# Editing a minibinder against an exosporium glycoprotein BclB-related protein from Bacillota

Target sequence: MPFASGGPVALVTVLGGLANTGALLGFGSSFPGVTVSAGTITLSPTVSDFAFVAPRAGTITSLAGFFSATIGVTLLSPVQIRLTIYTAPAASNTFTPVGTPLLLTPALGVIAIGTTASGITAENITVAAGDKILLVADSDTLGVSLASTVTGFVSAGIAIS

Starting binder sequence: SRRGKREAREIKRQFEISMKVLRARVKEVAKEDPEKAEETEKEIEELREQFDEAIEKLEEEAA

This is the structural model for those sequences.
Amino acid sequence: MPFASGGPVALVTVLGGLANTGALLGFGSSFPGVTVSAGTITLSPTVSDFAFVAPRAGTITSLAGFFSATIGVTLLSPVQIRLTIYTAPAASNTFTPVGTPLLLTPALGVIAIGTTASGITAENITVAAGDKILLVADSDTLGVSLASTVTGFVSAGIAIS
Amino acid sequence: SRRGKREAREIKRQFEISMKVLRARVKEVAKEDPEKAEETEKEIEELREQFDEAIEKLEEEAA
């Protein structure tokens, strides 16, 4: 099941992640300016719905991702692109993070146009029919309290069986 | 190119959205920790300067 930003997204982190913005990844689109540090994401008039509705019960068994930079920057300290799966029950607008976040490799420090990072991780996330799945991209400063900005295309896939 | 100009515009739009959100967060931090808020404003300004330079180069290539 594919997710793609469709265009470039900006992933900005300051204060070591206390103030960050990520993006929801859609199906050839993105929703920017999402605050990820609060632990949950609630869909509201200010946050568009980009969720995939699970048409049957199953298990998310894998998450894979790819990043390709569209603007060059030299970061103050290295970061990793992070993809996190969020789910909500059918009747809820509140999404919680689940499973293992995927940190794309390598960590990025000197970024040119076309610099890439990628990865794949195993997951074991049970979903019921009608549950909703969001995929969220942001950056992880690896515990360093320095600001970062990373901009590029993001695509991902999840396996549901 | 037209694709390059549209990409540059979208990148700028996304960055400005992020800046608005981050500055609102910094105002909240300032209520409890003014020194950390000031440090963060400096970090945001440094990022903006780097971004402005990078986007200018991208716009020149797209022209």
């Amino acid at each position: 099941m594919p997710f793609a930003s469709g265009g470039p997204v900006a992933l900005v982190t300051v204060l070591g992640g206390l103030a960050n913005t990520g993006a929801l990844l859609g199906f050839g689109s993105s929703f920017p300016g999402v605050t990820v540090s609060a632990g949950t994401i609630t869909l509201s008039p200010t946050v568009s719905d980009f969720a995939f509705v699970a048409p049957r019960a199953g298990t998310i068994t894998s998450l894979a991702g790819f990043f390709s930079a569209t603007i060059g920057v030299t970061l103050l300290s290295p970061v990793q692109i992070r993809l996190t799966i969020y789910t909500a029950p059918a009747a809820s607008n509140t999404f919680t993070p689940v499973g293992t976040p995927l940190l794309l490799t390598p960590a990025l420090g000197v970024i040119a146009i076309g610099t890439t990072a990628s990865g794949i991780t195993a997951e074991n996330i049970t979903v019921a029919a009608g549950d909703k799945i969001l995929l969220v991209a942001d950056s992880d400063t690896l515990g360093v309290s320095l600001a970062s900005t990373v901009t590029g295309f993001v695509s991902a896939g999840i396996a549901i069986s | 190119s037209r694709r390059g100009k549209r990409e540059a515009r979208e990148i700028k739009r996304q960055f400005e959205i992020s800046m608005k959100v981050l500055r609102a967060r910094v105002k909240e931090v300032a209520k409890e920790d003014p020194e950390k808020a000031e440090e963060t404003e400096k970090e945001i300004e440094e990022l903006r300067e780097q971004f402005d330079e990078a986007i200018e180069k991208l716009e020149e290539e797209a022209a």

All structures were modeled, and every effect on binding is a prediction drawn from them, not a measurement.

## Round 1

Glu7 to Asp, Ile17 to Phe and Val21 to His in the binder's first helix, with Ile55 to Met in its second, were computed to be unfavorable. Ile17, Val21 and Ile55 had rested on target Pro32, Thr21 and Ile71, respectively. The larger rings at 17 and 21 may have fitted poorly, but the variant could not be placed reliably, so the cause remained uncertain.

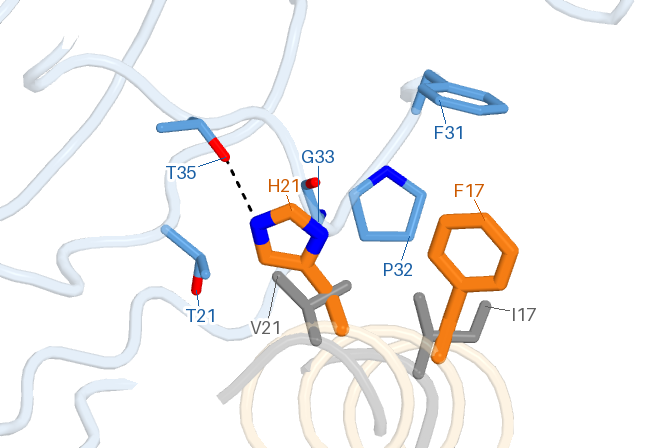
Val21 to His and Ile17 to Phe near target Thr21, Pro32 and Gly33, with old side chains gray, new ones orange and target residues blue. Each close-up shows one of several predicted models, with close polar atoms joined by dashes; the discussion ignores those that don't recur across predictions.

## Round 2

Glu7 to Ala and Arg13 to Lys, both in the first helix, left computed binding about level. Glu7 had only grazed target Pro8 and Phe153, and neither Ala7 nor either residue at 13 held a lasting contact. Little was apparently at stake, and the starting design remained the running best.

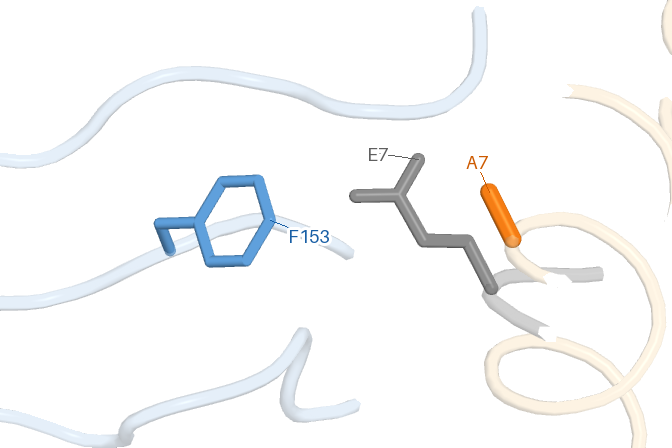
Glu7 to Ala beside target Phe153.

## Round 3

With Arg25 to Lys in the first helix and Glu61 to Ala near the end of the second, the rank hardly moved. Arg25 had lain against target Ala19, whereas Lys25 merely brushed target Leu18. Ala61 gave up a faint contact with target Ile113. Neither original contact seemed important, and the edits were not kept.

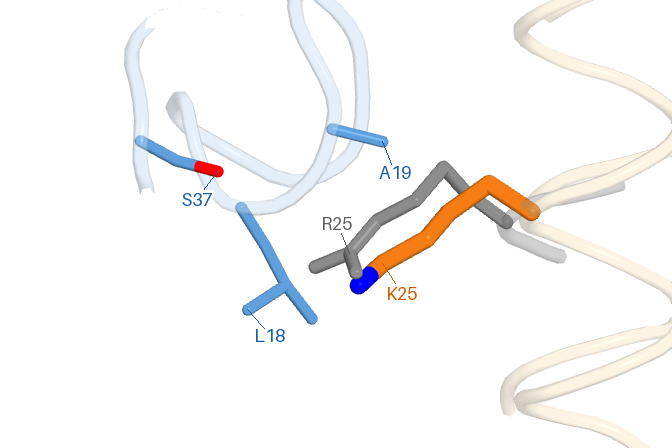
Arg25 to Lys near target Leu18, Ala19 and Ser37.

## Round 4

Arg3 to Ala in the first helix and Ala54 to Val in the second ranked about the same as the running best and were set aside. Arg3 had made no persistent contact, while Ala54 had touched target Ile71. The variant's placement was too uncertain to show whether valine's extra bulk fitted there.

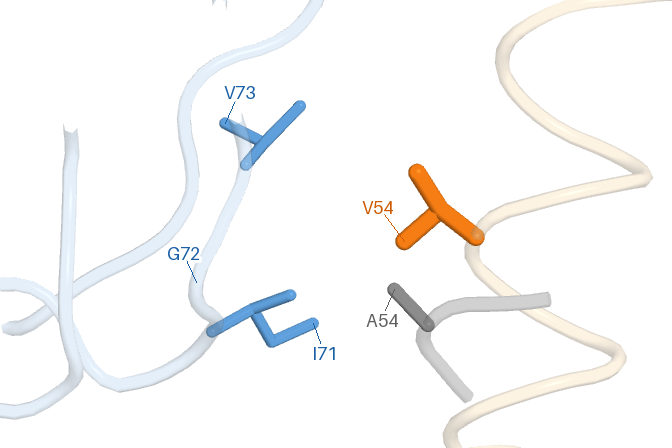
Ala54 to Val beside target Ile71, Gly72 and Val73.

## Round 5

Arg25 to Glu, together with Thr40 to Ala in the second helix, made no clear difference to predicted binding. Glu25 kept the contact with target Ala19 and added a hydrogen bond to target Thr35, whose hydroxyl suits a carboxylate. Ala40 still reached target Leu15 but lost target Val14. Gain and loss may have cancelled, and the pair was not retained.

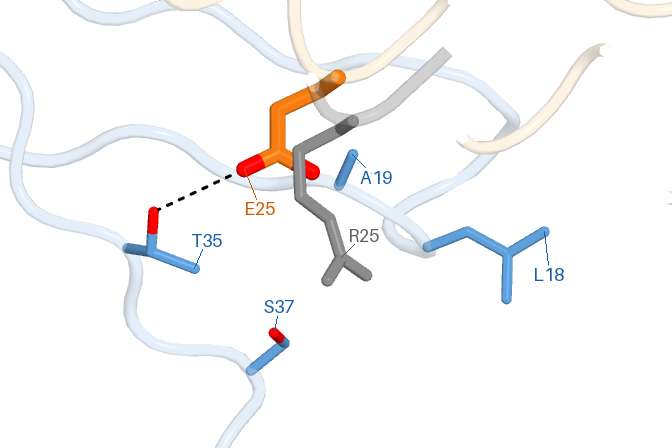
Arg25 to Glu near target Ala19 and Thr35.

## Round 6

Computed binding was essentially unchanged by Gln14 to Leu in the first helix and Leu47 to Met in the second. Gln14 had hydrogen-bonded to target Ser30 and to the backbone of target Pro8 and Ala10. Leucine could not do this, but nestled against target Pro8, Val9 and Pro32. Met47 stayed on the target strand from Ala147 to Thr149 and also reached target Val12. Nonpolar contact perhaps offset the lost bonds. Neither edit was kept.

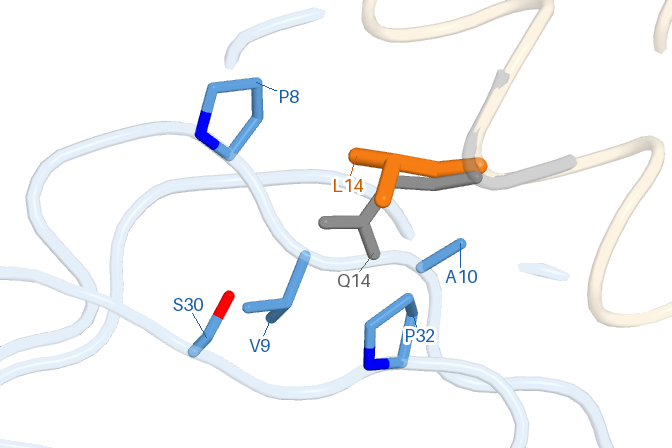
Gln14 to Leu among target Pro8, Val9, Ala10, Ser30 and Pro32.

## Round 7

Arg2 to Asn and Leu22 to Ile, both in the first helix, ranked level with the running best and were dropped. Position 2 had no stable hold on the target with either residue. Leu22 had spanned target Val12, Val14, Ala19, Asn20 and Thr21. Isoleucine, which branches closer to the backbone, no longer reached Ala19 or Asn20, suggesting that those contacts were dispensable.

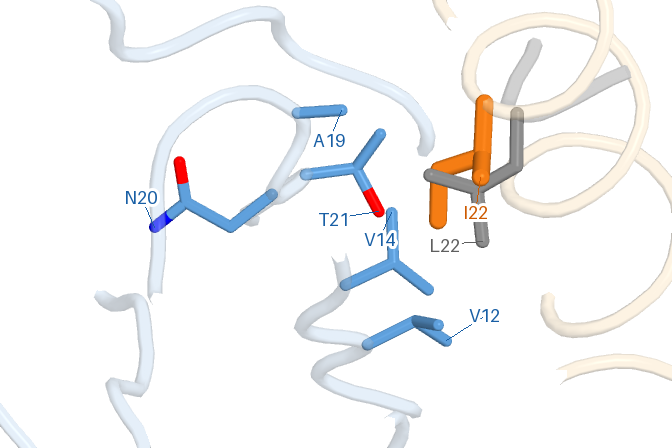
Leu22 to Ile over target Val12, Val14, Ala19, Asn20 and Thr21.

## Round 8

The variant carrying Glu7 to Leu and Leu22 to Asn was predicted to bind worse. No dependable pose emerged, so its contacts could not be read. Asparagine's polar amide may have been a poor cover for target Val12 and Val14, though its effect could not be separated from that of Leu7. The starting design still stood.

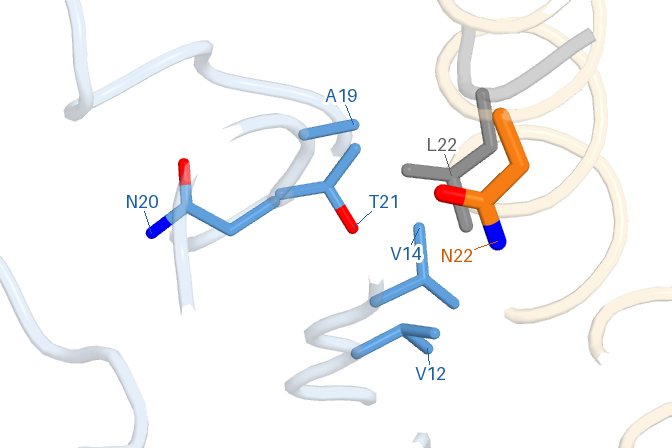
Leu22 to Asn near target Val12, Val14 and Thr21, with the variant laid onto the earlier design's pose.

## Round 9

Gln14 to Ala with Arg25 to Lys neither raised nor lowered computed binding appreciably. Ala14 lost glutamine's hydrogen bonds and only skimmed target Ala10 and Pro32, while Lys25 lay against target Ala19 as arginine had. Together with round 6, this suggested that those bonds contributed little overall, perhaps because glutamine bonds equally well to water. The edits were not adopted.

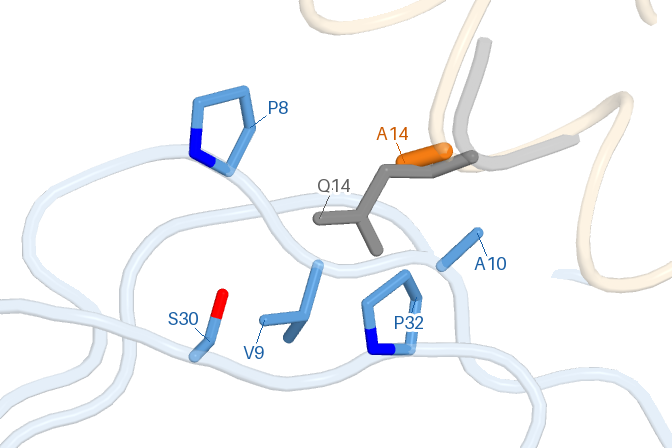
Gln14 to Ala near target Ala10, Ser30 and Pro32.

## Round 10

Glu7 to Leu, Val21 to Thr, Leu22 to Thr and Val29 to Ile, all in the first helix, were predicted to bind far more tightly. All four entered the new running best.

Binder Thr21 kept valine's contact with target Thr21 and added a hydrogen bond to the backbone of target Gly33. Binder Thr22 still covered target Val12 and Val14 while hydrogen-bonding to target Thr21. Threonine plausibly suited this mixed surface by offering both a methyl and a hydroxyl. Leu7 and Ile29 turned marginal contacts into firmer nonpolar ones with target Pro8 and Leu15, respectively, and binder Ser18 gained a bond to the backbone of target Ala10. No single edit could be credited, although the presence of Leu7 here pointed toward Asn22 as the trouble in round 8.

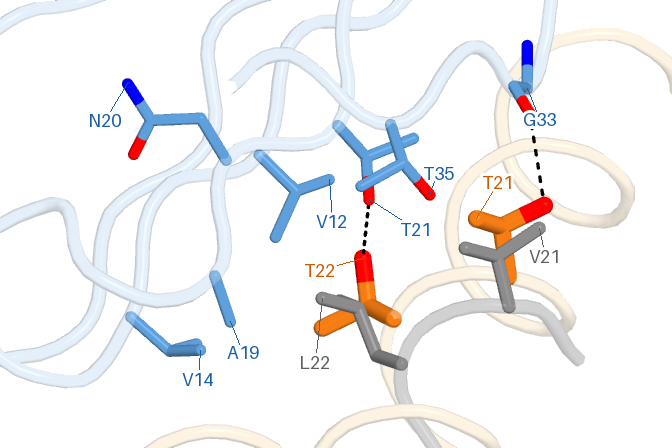
Leu22 to Thr and Val21 to Thr against target Val12, Val14, Thr21 and Gly33.

## Round 11

Computed binding went up with Ile11 to Asn and Arg25 to Glu in the first helix, and both were carried forward. Ile11 had touched target Pro8, Thr70 and Ile71; Asn11 let go of Ile71 but hydrogen-bonded to Thr70. Glu25 retained target Ala19 and bonded to target Thr21 and Thr35. Both edits thus paired polar groups with target threonines. Since Glu25 had brought no net gain in round 5, the benefit may have come from Asn11, from the new neighbors of Glu25, or from both.

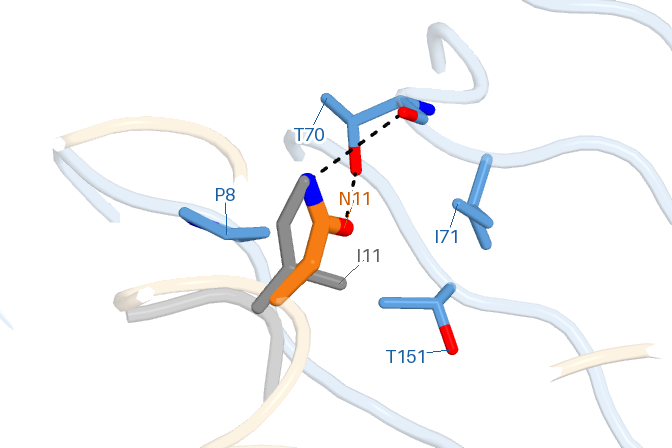
Ile11 to Asn near target Pro8, Thr70 and Ile71.

## Round 12

Ile17 to Thr in the first helix and Ile44 to Tyr in the second ranked lower than the running best and were discarded. Thr17 still met target Pro32, but offered its ring less nonpolar surface. Tyr44 leaned on target Val14, whereas isoleucine had just grazed target Ala147. Meanwhile, binder Glu43 lost its hydrogen bonds to the backbone of target Leu146 and Ala147, so the bulky ring may have displaced the second helix.

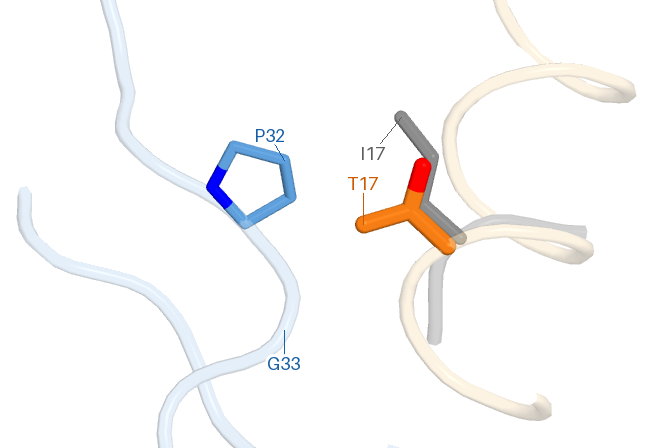
Ile17 to Thr beside target Pro32 and Gly33.

## Round 13

Glu10 to Leu, Thr21 to Val, Thr22 to Leu and Glu25 to Arg were together predicted to bind more weakly, and none was kept. Leu10 touched target Pro8 as glutamate had. The other edits restored starting residues and removed the hydrogen bonds to target Gly33, Thr21 and Thr35. Binder Ser18 also lost its bond to target Ala10. The result supported a role for this polar cluster as a whole.

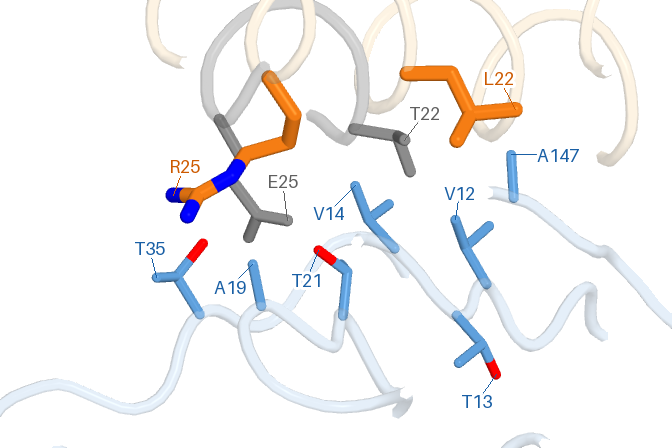
Glu25 to Arg and Thr22 to Leu near target Val12, Val14, Thr21 and Thr35.

## Round 14

Gln14 to Val, with Leu58 to Met in the second helix, was computed to be favorable and became the running best. Gln14 had by then been touching target Pro8, Val9 and Pro32 without hydrogen bonds. Val14 sat on target Pro8, Val9 and Ala10, and binder Leu7 gained target Phe153. Met58 gave up target Ile71 and Ile113, only brushing target Thr70. The contacts therefore hinted that compact, nonpolar valine was the helpful edit, but it was not tested alone.

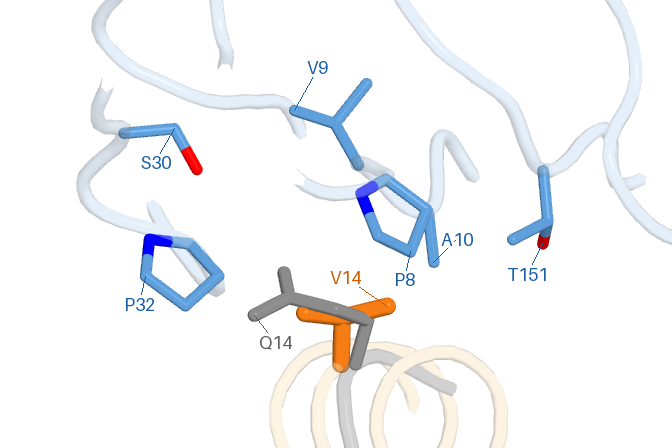
Gln14 to Val against target Pro8, Val9 and Ala10.

## Round 15

Computed binding fell sharply with Val26 to Met in the first helix and Lys36 to Tyr in the second, and both were rejected. Met26 kept target Val14 and added target Leu15. Tyr36 also touched Leu15, but traded target Leu146 for target Leu18. Binder Thr40 lost target Val14, and binder Gln50 lost its bond to the backbone of target Thr74. Added bulk around target Leu15 may have shifted the binder.

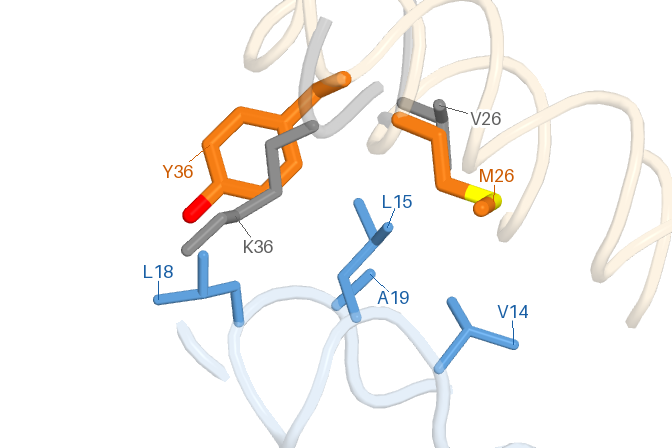
Lys36 to Tyr and Val26 to Met near target Val14, Leu15 and Leu18, with the old binder laid onto the new pose.

## Round 16

Ser18 to Trp and Met19 to Ile, neighbors in the first helix, ranked far lower. Ser18 had hydrogen-bonded to the backbone of target Ala10, whereas Trp18 lay against target Val12 and bonded to target Thr149. Ile19 lost methionine's contact with target Val12. Binder Thr21 also parted from target Gly33, and binder Thr22 from target Val12, suggesting that the large indole had pushed the helix off its seat. The running best was unchanged.

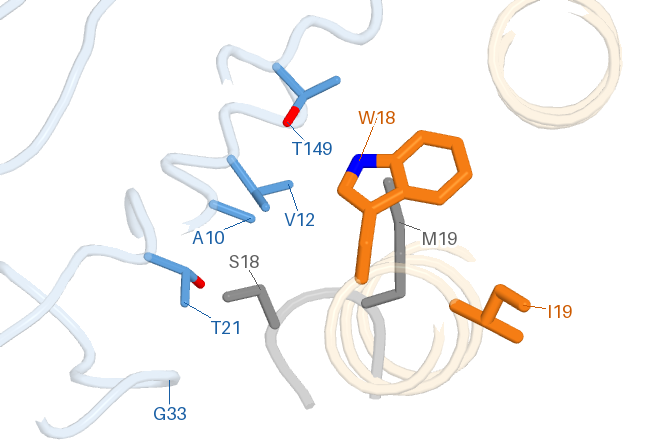
Ser18 to Trp and Met19 to Ile near target Ala10, Val12 and Thr149.

## Round 17

Glu10 to Arg and Thr21 to Gly were predicted to bind much worse and were not retained. Arg10 preserved the contact with target Pro8. Gly21, lacking a side chain, lost the bond to target Gly33 and was left with only glancing contacts, while binder Glu25 lost its bond to target Thr35. Glycine also tends to destabilize helices, making it the likelier cause.

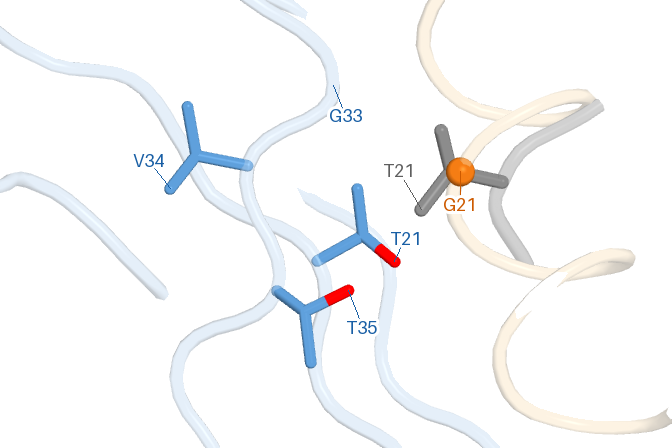
Thr21 to Gly near target Thr21, Gly33 and Thr35.

## Round 18

Asn11 to Ile with Ser18 to Thr was computed to be strongly unfavorable, and the running best stood. In that design, Asn11 hydrogen-bonded to both the side chain and the backbone of target Thr70. Ile11 touched target Pro8 and Thr70 but could form neither bond. Thr18 spread over target Ala10, Val12 and Thr21, yet lost serine's backbone bond despite retaining a hydroxyl. Nonpolar contact apparently did not compensate, though the cost of each edit was unresolved.

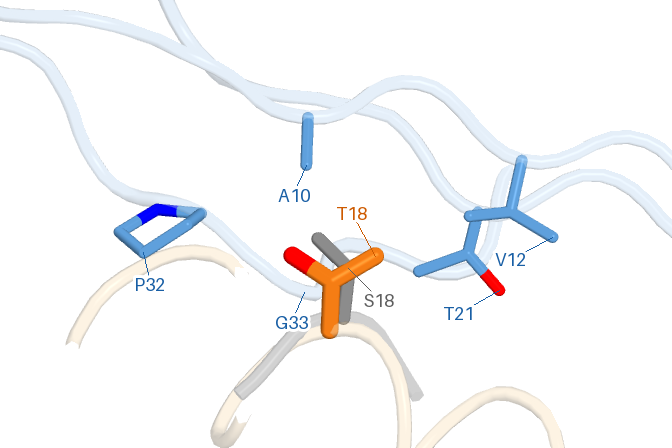
Ser18 to Thr near target Ala10, Val12 and Thr21.

## Round 19

Thr40 to Ser and Leu47 to Tyr, both in the second helix, lowered computed binding and were dropped. Without threonine's methyl, Ser40 lost target Leu146 and scarcely reached target Val14. Tyr47 kept leucine's contacts with target Ala147, Ser148 and Thr149, added target Leu75 and bonded to the backbone of Ala147. These gains did not explain the decline, which may have reflected the lost methyl or the cost of accommodating tyrosine.

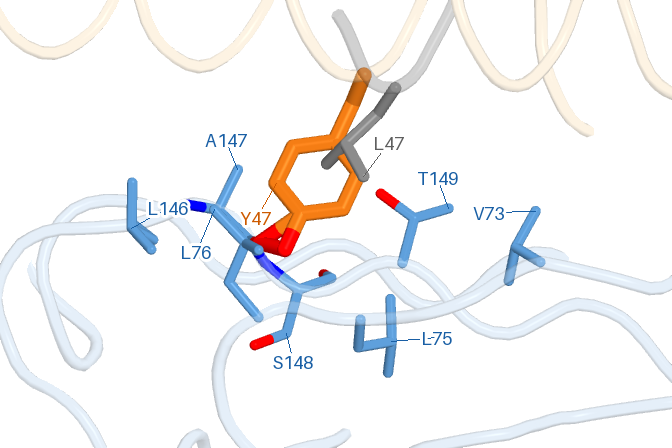
Leu47 to Tyr near target Leu75, Ala147, Ser148 and Thr149.

## Final design and the target's preferences

The best design came from round 14. It combined Leu7, Asn11, Val14, Thr21, Thr22, Glu25, Ile29 and Met58, ranked far higher than the start, and had a confidently modeled interface.

Final binder sequence: SRRGKRLARENKRVFEISMKTTRAEVKEIAKEDPEKAEETEKEIEELREQFDEAIEKMEEEAA

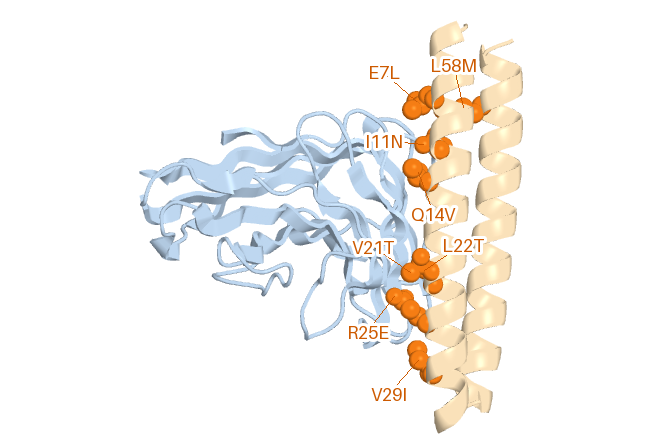
The whole final complex, with the target pale blue, the binder pale orange and side chains that differ from the start as orange spheres.

The predictions favored modestly sized polar side chains along the first helix, each with a hydrogen-bonding partner. Binder Asn11 paired with target Thr70, binder Ser18 with the backbone of target Ala10, and binder Thr21 with the backbone of target Gly33. Binder Thr22 bonded to target Thr21, and binder Glu25 to target Thr21 and Thr35.

Around these, the models favored aliphatic side chains: binder Leu7 and Val14 near target Pro8, Ile17 on target Pro32, Val26 on target Val14, and Ile29 on target Leu15. In the second helix, binder Thr40, Glu43 and Leu47 held the target stretch from Ser145 to Thr149, while binder Phe51, Ala54 and Ile55 covered target Ile71.

The predictions disfavored variants that removed the polar cluster's hydrogen bonds, enlarged Ser18, stripped position 21 to glycine, or introduced aromatic rings at binder positions 17, 21, 36, 44 or 47. Because edits were always combined, these preferences were inferred from groups of changes, and additional contacts alone did not ensure better predicted binding.